A glutamate projecting from a helix is the landmark of this site on DNA replication protein DnaC, from the bacterial candidate phyla. The binder is an antibody Fv, and in the starting design both of its chains gather side chains around that acid. All structures and binding outcomes here are computed, and none has been measured.

Target sequence, which may be one domain of the protein: MENALAKIKSNPVSAQVYERLVKELEKLGSYEVENKKTSLHIVHSRAFLGVHPRKHGILLNIVTSEPLENERLKKVERVSANRYHNEILVTTPSEIDEMLQGWLELAYSLTSN

Starting design: VH: QVQLQESGPGLVAPSQSLSITCTVSGFSSEGVVDNWVRQPPGKGLEWLGMIFLLGRTTYNSALKSRLSISKDNSKSQVFLKMNSLHTDDTARYYCARLYNNGFAYWGQGTTLTVSS VL: DIVLTQSPASLSASVGETVTITCRASGNINGYLAWYQQKQGKSPQLLVYSANKLADGVPSRFSGSGSGTQYSLKINSLQPEDFGSYYCQHSFDRPKTFGGGTKLEIK

The predicted pose of the binder on its target:
Amino acid sequence: MENALAKIKSNPVSAQVYERLVKELEKLGSYEVENKKTSLHIVHSRAFLGVHPRKHGILLNIVTSEPLENERLKKVERVSANRYHNEILVTTPSEIDEMLQGWLELAYSLTSN
Amino acid sequence: QVQLQESGPGLVAPSQSLSITCTVSGFSSEGVVDNWVRQPPGKGLEWLGMIFLLGRTTYNSALKSRLSISKDNSKSQVFLKMNSLHTDDTARYYCARLYNNGFAYWGQGTTLTVSS
Amino acid sequence: DIVLTQSPASLSASVGETVTITCRASGNINGYLAWYQQKQGKSPQLLVYSANKLADGVPSRFSGSGSGTQYSLKINSLQPEDFGSYYCQHSFDRPKTFGGGTKLEIK
């Protein structure tokens, strides 16, 4: 039985994207990785980012208190009163650009007490 | 709508320091990265640096030793400091907010003249 | 640092004509190129981002194209309000840089 991290690392495309993601996450501050069967949960007090293996990259689920509005988002879902899941597919390391870096920072900051 | 407005000293002597404030108003969940850009009279645009929500910065490599960008999120303000001013620093200074891969929101700019 | 070279530096054209402005990067910027219009005395306005995507409210007579190191802005059926300066800018890597600009004068 293969967990999400193993799936990501066994695929060269998703591995390269994930490596770039980790470099950006390390700039935010402390966090923990919960390695689930189908996804990674990136946690600082609570999960602020989901990381899902995909054939051509990784799908990010960015957790915010209000919906993000952008053409790159595949799905925006309200999961509770003040909790939104914003899904974005990342297929290359360079797509982790400054806008996405800002969204990761926003999601991280919302978990800081 | 997101609005940006710069304010600064107008006229400063050489060797002194510049401090410009960008005040951001209007709600925007996507606008968490702010940039500084300047334009000398009759010349093109020059990127100075940027700041993320939590205060992480990067700078124009040629100006890095003289620049400092900071912010106060409680006041929705972004600050540009530049030390050791030269007459060549005379320019209009803009703040701009990133949207997608472009600067979609710009302030009106504020003019700095560096003169004896 | 990635240097952006715009050409031409200036051009004159009549209303109704089609013009093309080019931007060449000193290294691959992977489509992370924006185009701005600046009218005299005004702030820049975003026209195109990600090489070929129009910003909100920009007329469809503007279009961007290109990849790698070579990019273009095309203005079809030129209008009187299109005169001014045009700048390309990359956001592929840091530092970000602008092209030297193109002055477009309408006859």

Numbering runs sequentially along each chain and follows no antibody scheme. Binder residues are marked heavy-chain or light-chain, and all others belong to the target.

The glutamate is Glu98, which begins with salt bridges to light-chain Arg94 and Lys96. Its helix also presents Met99, Gln101, Gly102, Glu105 and Leu106. Nearby lie Pro93 through Asp97, a loop from Pro67 to Arg72, and the basic residues Arg20 and Lys27.

## Candidate 1: heavy-chain F52Q

We make the mutation F52Q in CDR-H2, and the predicted outcome for binding is a large decline. Heavy-chain Phe52 lies against Glu98, Gln101, Gly102 and Glu105. With glutamine, no reliable bound arrangement emerges, so there are no new contacts to inspect. Glycine leaves an open patch on a helix, and a flat ring probably covers it better than a flexible amide can. We keep the starting design.

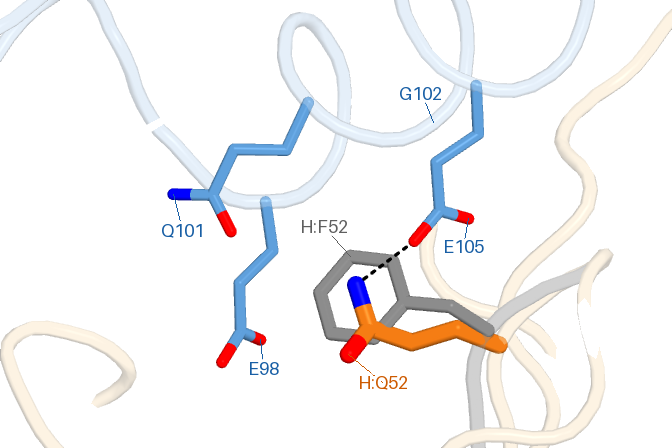
Heavy-chain F52Q beside Glu98, Gln101, Gly102 and Glu105, with the old side chain gray, the new one orange and target residues blue. Here and below, any dashes link polar atoms that lie close in one sampled model; the discussion ignores those that don't recur across predictions.

## Candidate 2: heavy-chain G31Q

The G31Q variant is expected to bind the target better. Heavy-chain Gly31, in CDR-H1, has no lasting contact with the target. Glutamine reaches the loop, hydrogen bonding to the backbone of Pro67 and Glu69 and resting against Leu68. An amide is a natural partner for exposed backbone.

The binder also shifts. Heavy-chain Leu53 and Leu54 lose their backbone hydrogen bonds to Glu105, and heavy-chain Phe52 leaves that residue. In exchange, heavy-chain Leu54 meets Leu106, heavy-chain Asn101 bonds to the Ser94 backbone, and light-chain Tyr32 bonds to Arg20. The benefit may come from this whole rearrangement. G31Q is carried forward in the best design so far.

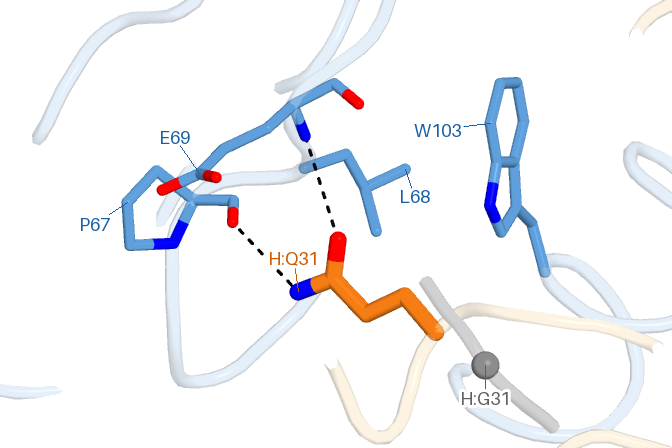
Heavy-chain G31Q with target Pro67, Leu68, Glu69 and Trp103.

## Candidate 3: heavy-chain A104D

With A104D in CDR-H3, association is predicted to be disfavored relative to the best design so far. Neither alanine nor aspartate holds a contact with the target. Elsewhere, heavy-chain Asn100 gains a hydrogen bond to Arg72, while heavy-chain Glu30 comes close to the like-charged Glu66. The effect seems indirect, perhaps through a change in loop shape, and the contacts do not settle its cause. Alanine stays.

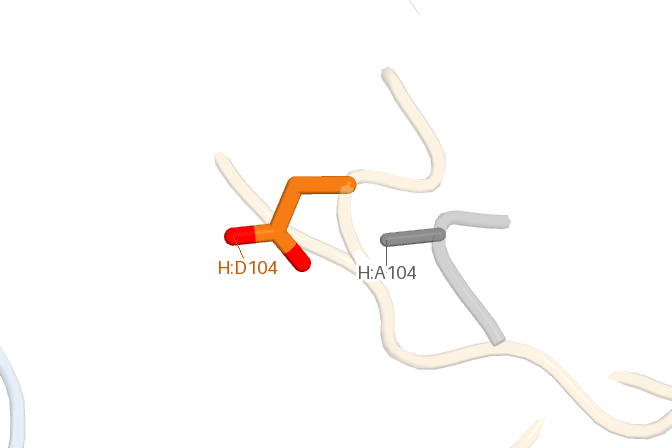
Heavy-chain A104D, with no target residue near enough to be drawn.

## Candidate 4: heavy-chain M50N

The mutation M50N, in CDR-H2, brings a decline in predicted binding. Heavy-chain Met50 leans against Glu98, and asparagine replaces that packing with a hydrogen bond. Meanwhile, heavy-chain Tyr99 and Asn101 lose their bonds to Glu71 and the Ser94 backbone, and heavy-chain Leu54 slips from Leu106 to Ser109. Glu98 already has charged partners, so nonpolar cover may be worth more than another polar bond. We retain methionine.

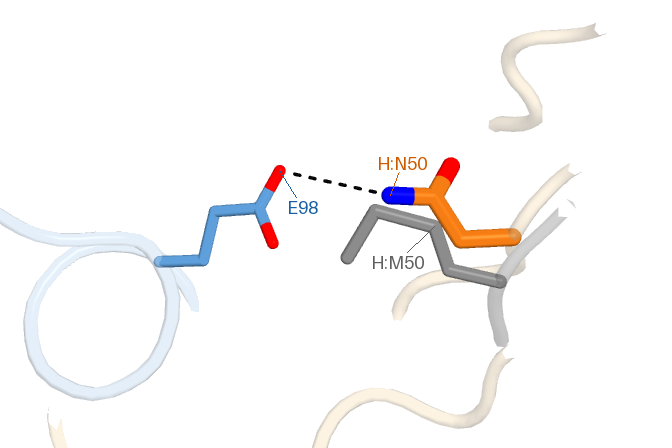
Heavy-chain M50N with target Glu98.

## Candidate 5: heavy-chain L54F

In the model, L54F leaves the binder much less able to bind. Heavy-chain Leu54, in CDR-H2, touches Glu105 and Leu106, and phenylalanine touches the same residues. The contacts therefore do not explain the result. A rigid ring might fit awkwardly here, but that is conjecture. Leucine remains.

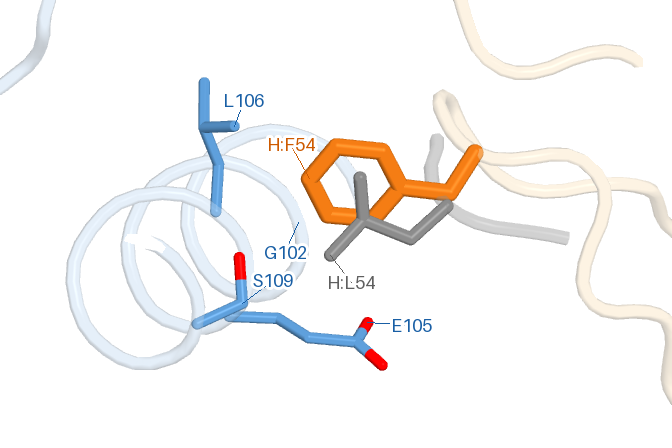
Heavy-chain L54F with target Gly102, Glu105, Leu106 and Ser109.

## Candidate 6: heavy-chain Q31Y

For the binder carrying Q31Y, computed association is less favorable than for the best design so far. Tyrosine gives up glutamine's hold on Pro67, Leu68 and Glu69 and lies against Gly102 and Leu106 instead. Heavy-chain Leu54 loses Leu106, and the hydrogen bonds from heavy-chain Asn101 to the Ser94 backbone and from light-chain Tyr32 to the Ile96 backbone disappear. Glycine and tyrosine both fail to engage the loop, which suggests that glutamine's value lies in bonding to it. We keep glutamine.

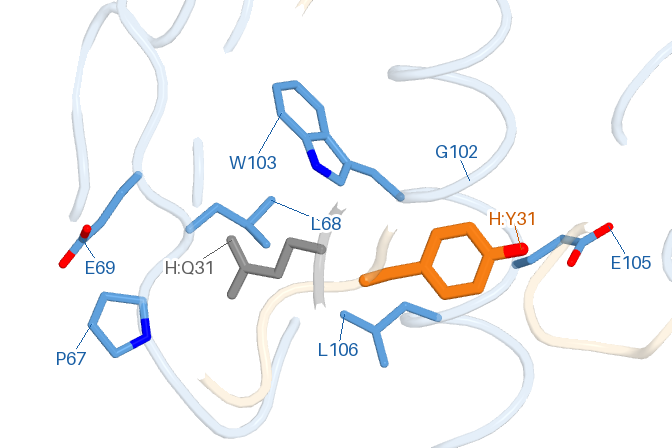
Heavy-chain Q31Y with the target's Pro67–Glu69 loop segment and Gly102, Trp103, Glu105 and Leu106.

## Candidate 7: heavy-chain L98I

We introduce L98I in CDR-H3, and predicted binding declines. Heavy-chain Leu98 spans Glu98 and Met99, whereas isoleucine reaches only Glu98. These side chains are isomers, but isoleucine branches closer to the backbone. Leucine's more distant fork probably puts its methyl groups where they can meet the methionine, so equal size does not guarantee equal packing. The mutation is dropped.

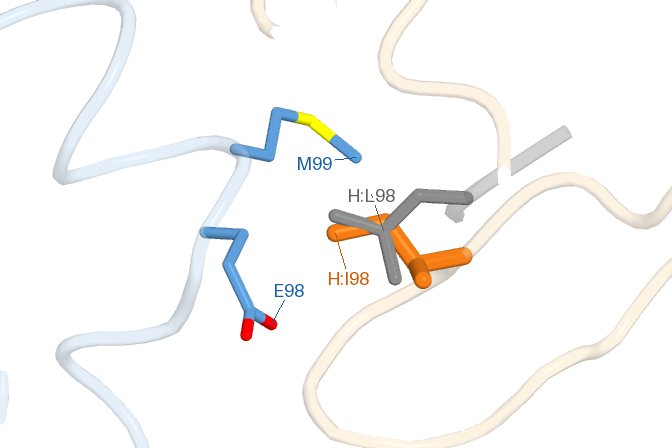
Heavy-chain L98I with target Glu98 and Met99.

## Candidate 8: light-chain Y32W

The Y32W variant is expected to be far less able to bind. Light-chain Tyr32, in CDR-L1, sits against Arg20, Pro93 and Ser94, and hydrogen bonds to Arg20 and to the backbone of Pro93 and Ile96. Tryptophan keeps the packing and extends it to Ile96 and Asp97, but makes none of those bonds. Tyrosine's hydroxyl can both donate and accept, and extra ring surface apparently cannot replace it. Tyrosine stays.

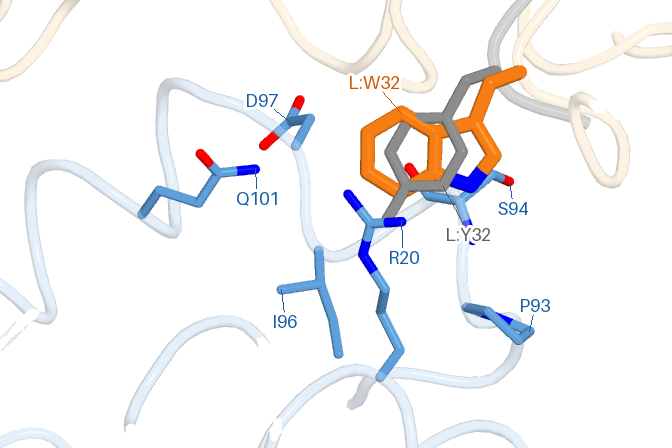
Light-chain Y32W with target Arg20, Pro93, Ser94, Ile96, Asp97 and Gln101.

## Candidate 9: heavy-chain F52W

With F52W, association is predicted to be favored over the best design so far. In the pose adopted since G31Q, heavy-chain Phe52 touches only Glu98. Tryptophan covers Gln101 and Gly102 as well. Heavy-chain Val33 also gains contact with Met99, and light-chain Lys96 settles against Glu98. Read alongside F52Q, this suggests that the helix face rewards a broad aromatic surface. F52W joins G31Q in the best design so far.

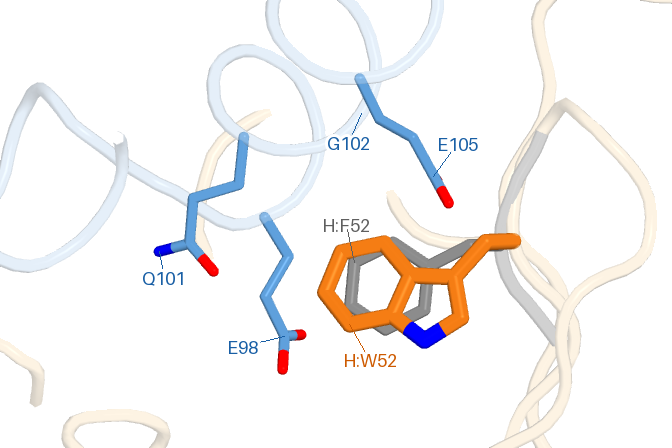
Heavy-chain F52W with target Glu98, Gln101, Gly102 and Glu105.

## Candidate 10: light-chain Y32R

The mutation Y32R produces a large decline in modelled binding. Tyrosine's network with Arg20, Pro93, Ser94 and Ile96 gives way to a hydrogen bond from arginine to the Ser94 backbone. The binder moves, and although heavy-chain Arg56 gains a bond to Gln101, heavy-chain Gln31 loses the Glu69 backbone, heavy-chain Val33 loses Met99, and heavy-chain Leu53 loses Gly102. Arginine lacks the ring and cannot accept a hydrogen bond from Arg20, whose charge may also repel it. We reject the mutation.

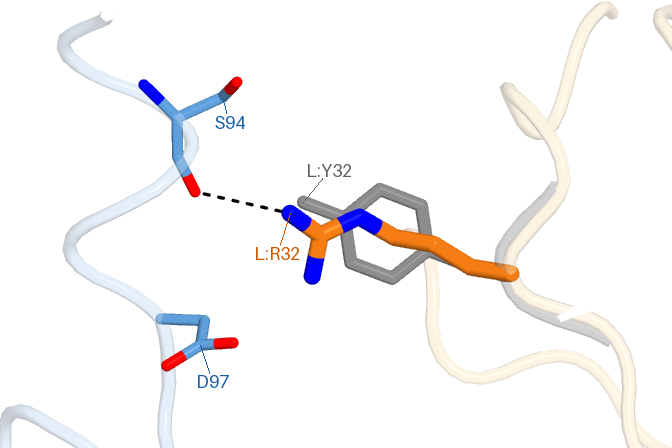
Light-chain Y32R with target Ser94 and Asp97, the old binder being overlaid on the new pose.

## Candidate 11: light-chain R94S

R94S is predicted to leave the binder much less able to bind. Light-chain Arg94, in CDR-L3, forms a salt bridge with Glu98 and a hydrogen bond with Gln101, though it sits near the positive Lys27. The short serine engages none of them. Heavy-chain Val33 also loses Met99, light-chain Asn30 loses Pro93, and light-chain Asp93 loses its salt bridge to Lys23. Arginine's bonds appear to outweigh any repulsion from Lys27, and it stays.

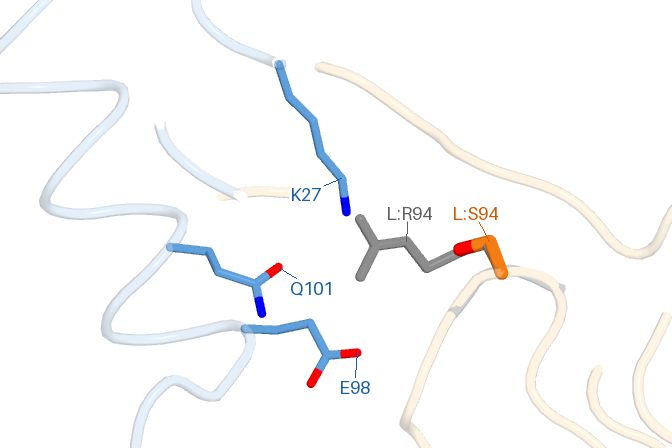
Light-chain R94S with target Lys27, Glu98 and Gln101.

## Candidate 12: heavy-chain L53Q

For the binder carrying L53Q, modelled association is disfavored relative to the best design so far. Heavy-chain Leu53, in CDR-H2, rests on Gly102. Glutamine keeps that contact and adds a hydrogen bond to the Met99 backbone, but heavy-chain Val33 parts from Met99 and light-chain Asp93 from Lys23. Burying an amide means stripping away its water, and the new bond may not repay that cost. We keep leucine.

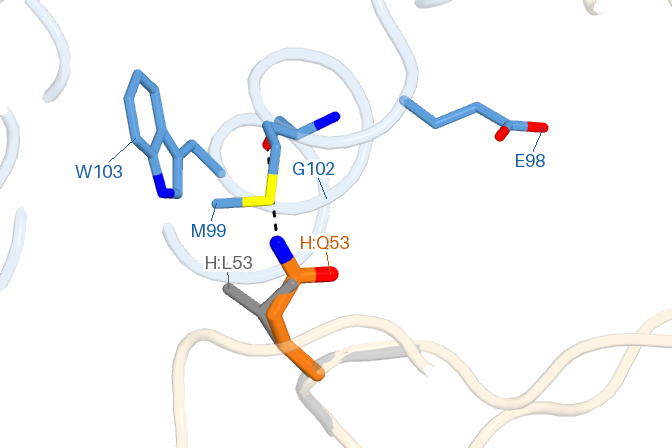
Heavy-chain L53Q with target Glu98, Met99, Gly102 and Trp103.

## Candidate 13: light-chain Y32L

We make the mutation Y32L, and predicted binding falls sharply. Tyrosine's packing and hydrogen bonds tie Arg20 to the Pro93–Ile96 stretch, whereas the leucine variant yields no trustworthy complex to examine. Tryptophan offers a ring, arginine offers polarity and leucine offers nonpolar bulk, yet each is expected to bind far worse. The likely requirement is a ring and a well-placed hydroxyl together. Tyrosine is retained.

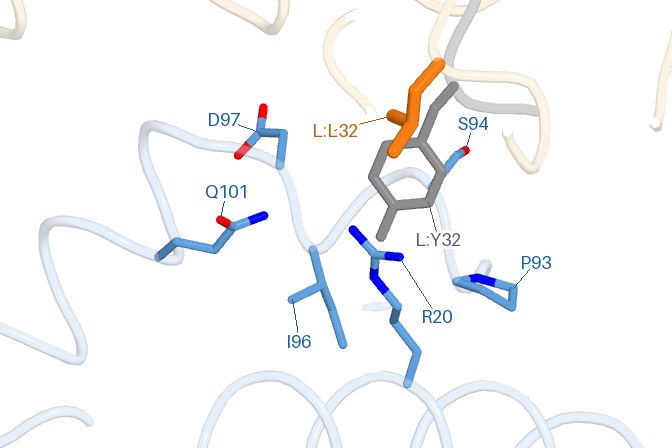
Light-chain Y32L with target Arg20, Pro93, Ser94, Ile96, Asp97 and Gln101.

## Candidate 14: heavy-chain V33H

The V33H variant is expected to bind far less well. Heavy-chain Val33, in CDR-H1, nestles against Met99, while histidine only grazes Glu98 and Gly102. Heavy-chain Leu98 also loses Met99, heavy-chain Asn101 loses the Ser94 backbone, and light-chain Asn30 loses Pro93, although light-chain Asp93 gains a salt bridge to Arg20. A larger, polar ring probably disturbs the nonpolar cluster around the methionine. Valine stays.

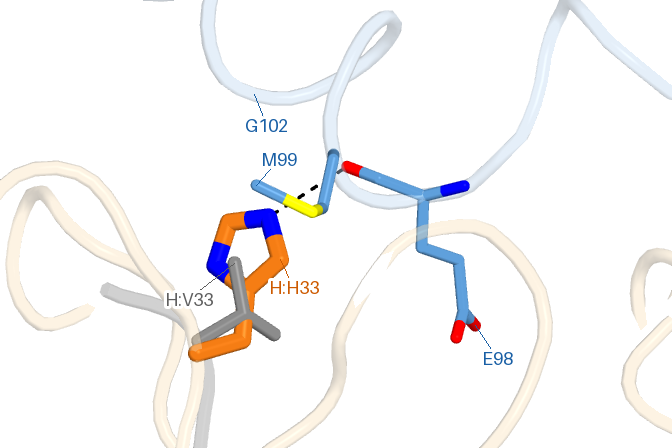
Heavy-chain V33H with target Glu98, Met99 and Gly102.

## Candidate 15: heavy-chain N101Y

With N101Y in CDR-H3, association is computed to be more favorable than for the best design so far. Heavy-chain Asn101 hydrogen bonds to the Ser94 backbone, touches Asp97 and bonds to it through its own backbone. Tyrosine trades all this for packing against Arg72, a plausible match because aromatic rings sit well against arginine.

Heavy-chain Ser29 and Gln31 also gain a hydrogen bond and packing, respectively, with Glu69. Heavy-chain Leu53 reaches Trp103, while light-chain Asp93 loses Lys23. The gain may thus reflect a closer fit along both loop and helix. N101Y is carried forward.

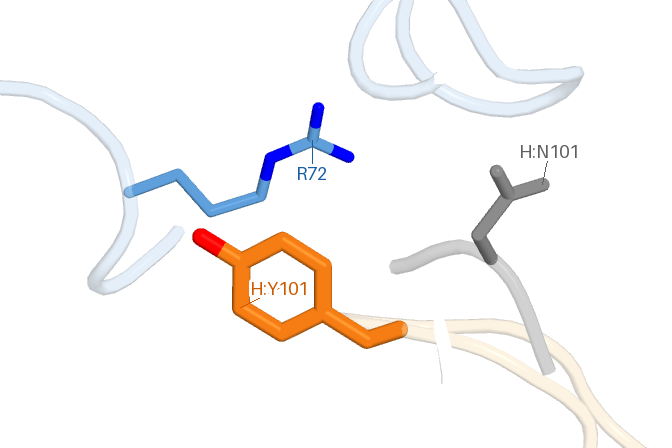
Heavy-chain N101Y with target Arg72, the old binder being overlaid on the new pose.

## What this target wants

The best design overall carries heavy-chain G31Q, F52W and N101Y. It is predicted to bind far better than the starting design, and its interface is modelled with confidence.

Final design: VH: QVQLQESGPGLVAPSQSLSITCTVSGFSSEQVVDNWVRQPPGKGLEWLGMIWLLGRTTYNSALKSRLSISKDNSKSQVFLKMNSLHTDDTARYYCARLYNYGFAYWGQGTTLTVSS VL: DIVLTQSPASLSASVGETVTITCRASGNINGYLAWYQQKQGKSPQLLVYSANKLADGVPSRFSGSGSGTQYSLKINSLQPEDFGSYYCQHSFDRPKTFGGGTKLEIK

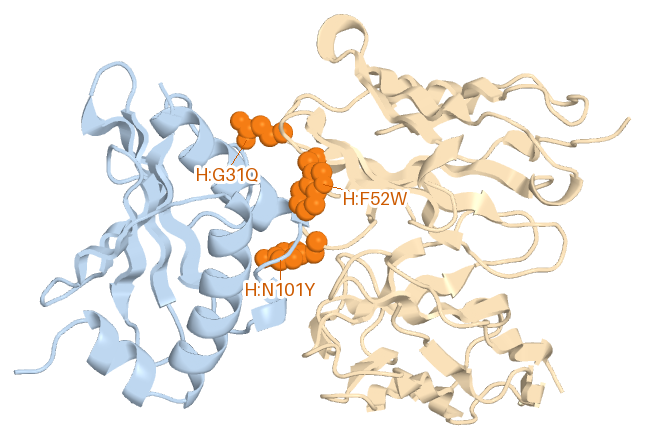
The whole final complex, with the target pale blue, the binder pale orange and the side chains that differ from the start as orange spheres.

Around Glu98, the predictions favor positive charge together with nonpolar cover. Light-chain Arg94 and Lys96 supply the salt bridges, while heavy-chain Met50, Leu98 and the broad ring of Trp52 supply the packing. Along the rest of the helix they favor aliphatic side chains: heavy-chain Val33 and Leu98 at Met99, and heavy-chain Leu53 and Leu54 across Gly102, Trp103, Glu105 and Leu106.

On the flanks, they favor heavy-chain Gln31 for bonding to the backbone of Pro67 and Glu69, and heavy-chain Tyr101 against Arg72. Light-chain Tyr32, which links Arg20 to the Pro93–Ile96 stretch, tolerates none of the replacements tried.

The predictions argue against polar substitutes at heavy-chain positions 33, 50, 52 and 53, even where a hydrogen bond is gained, and against giving up light-chain Arg94. They also disfavor heavy-chain Tyr31, Phe54, Ile98 and Asp104. Added bulk or an added bond is best judged by what happens to the whole interface.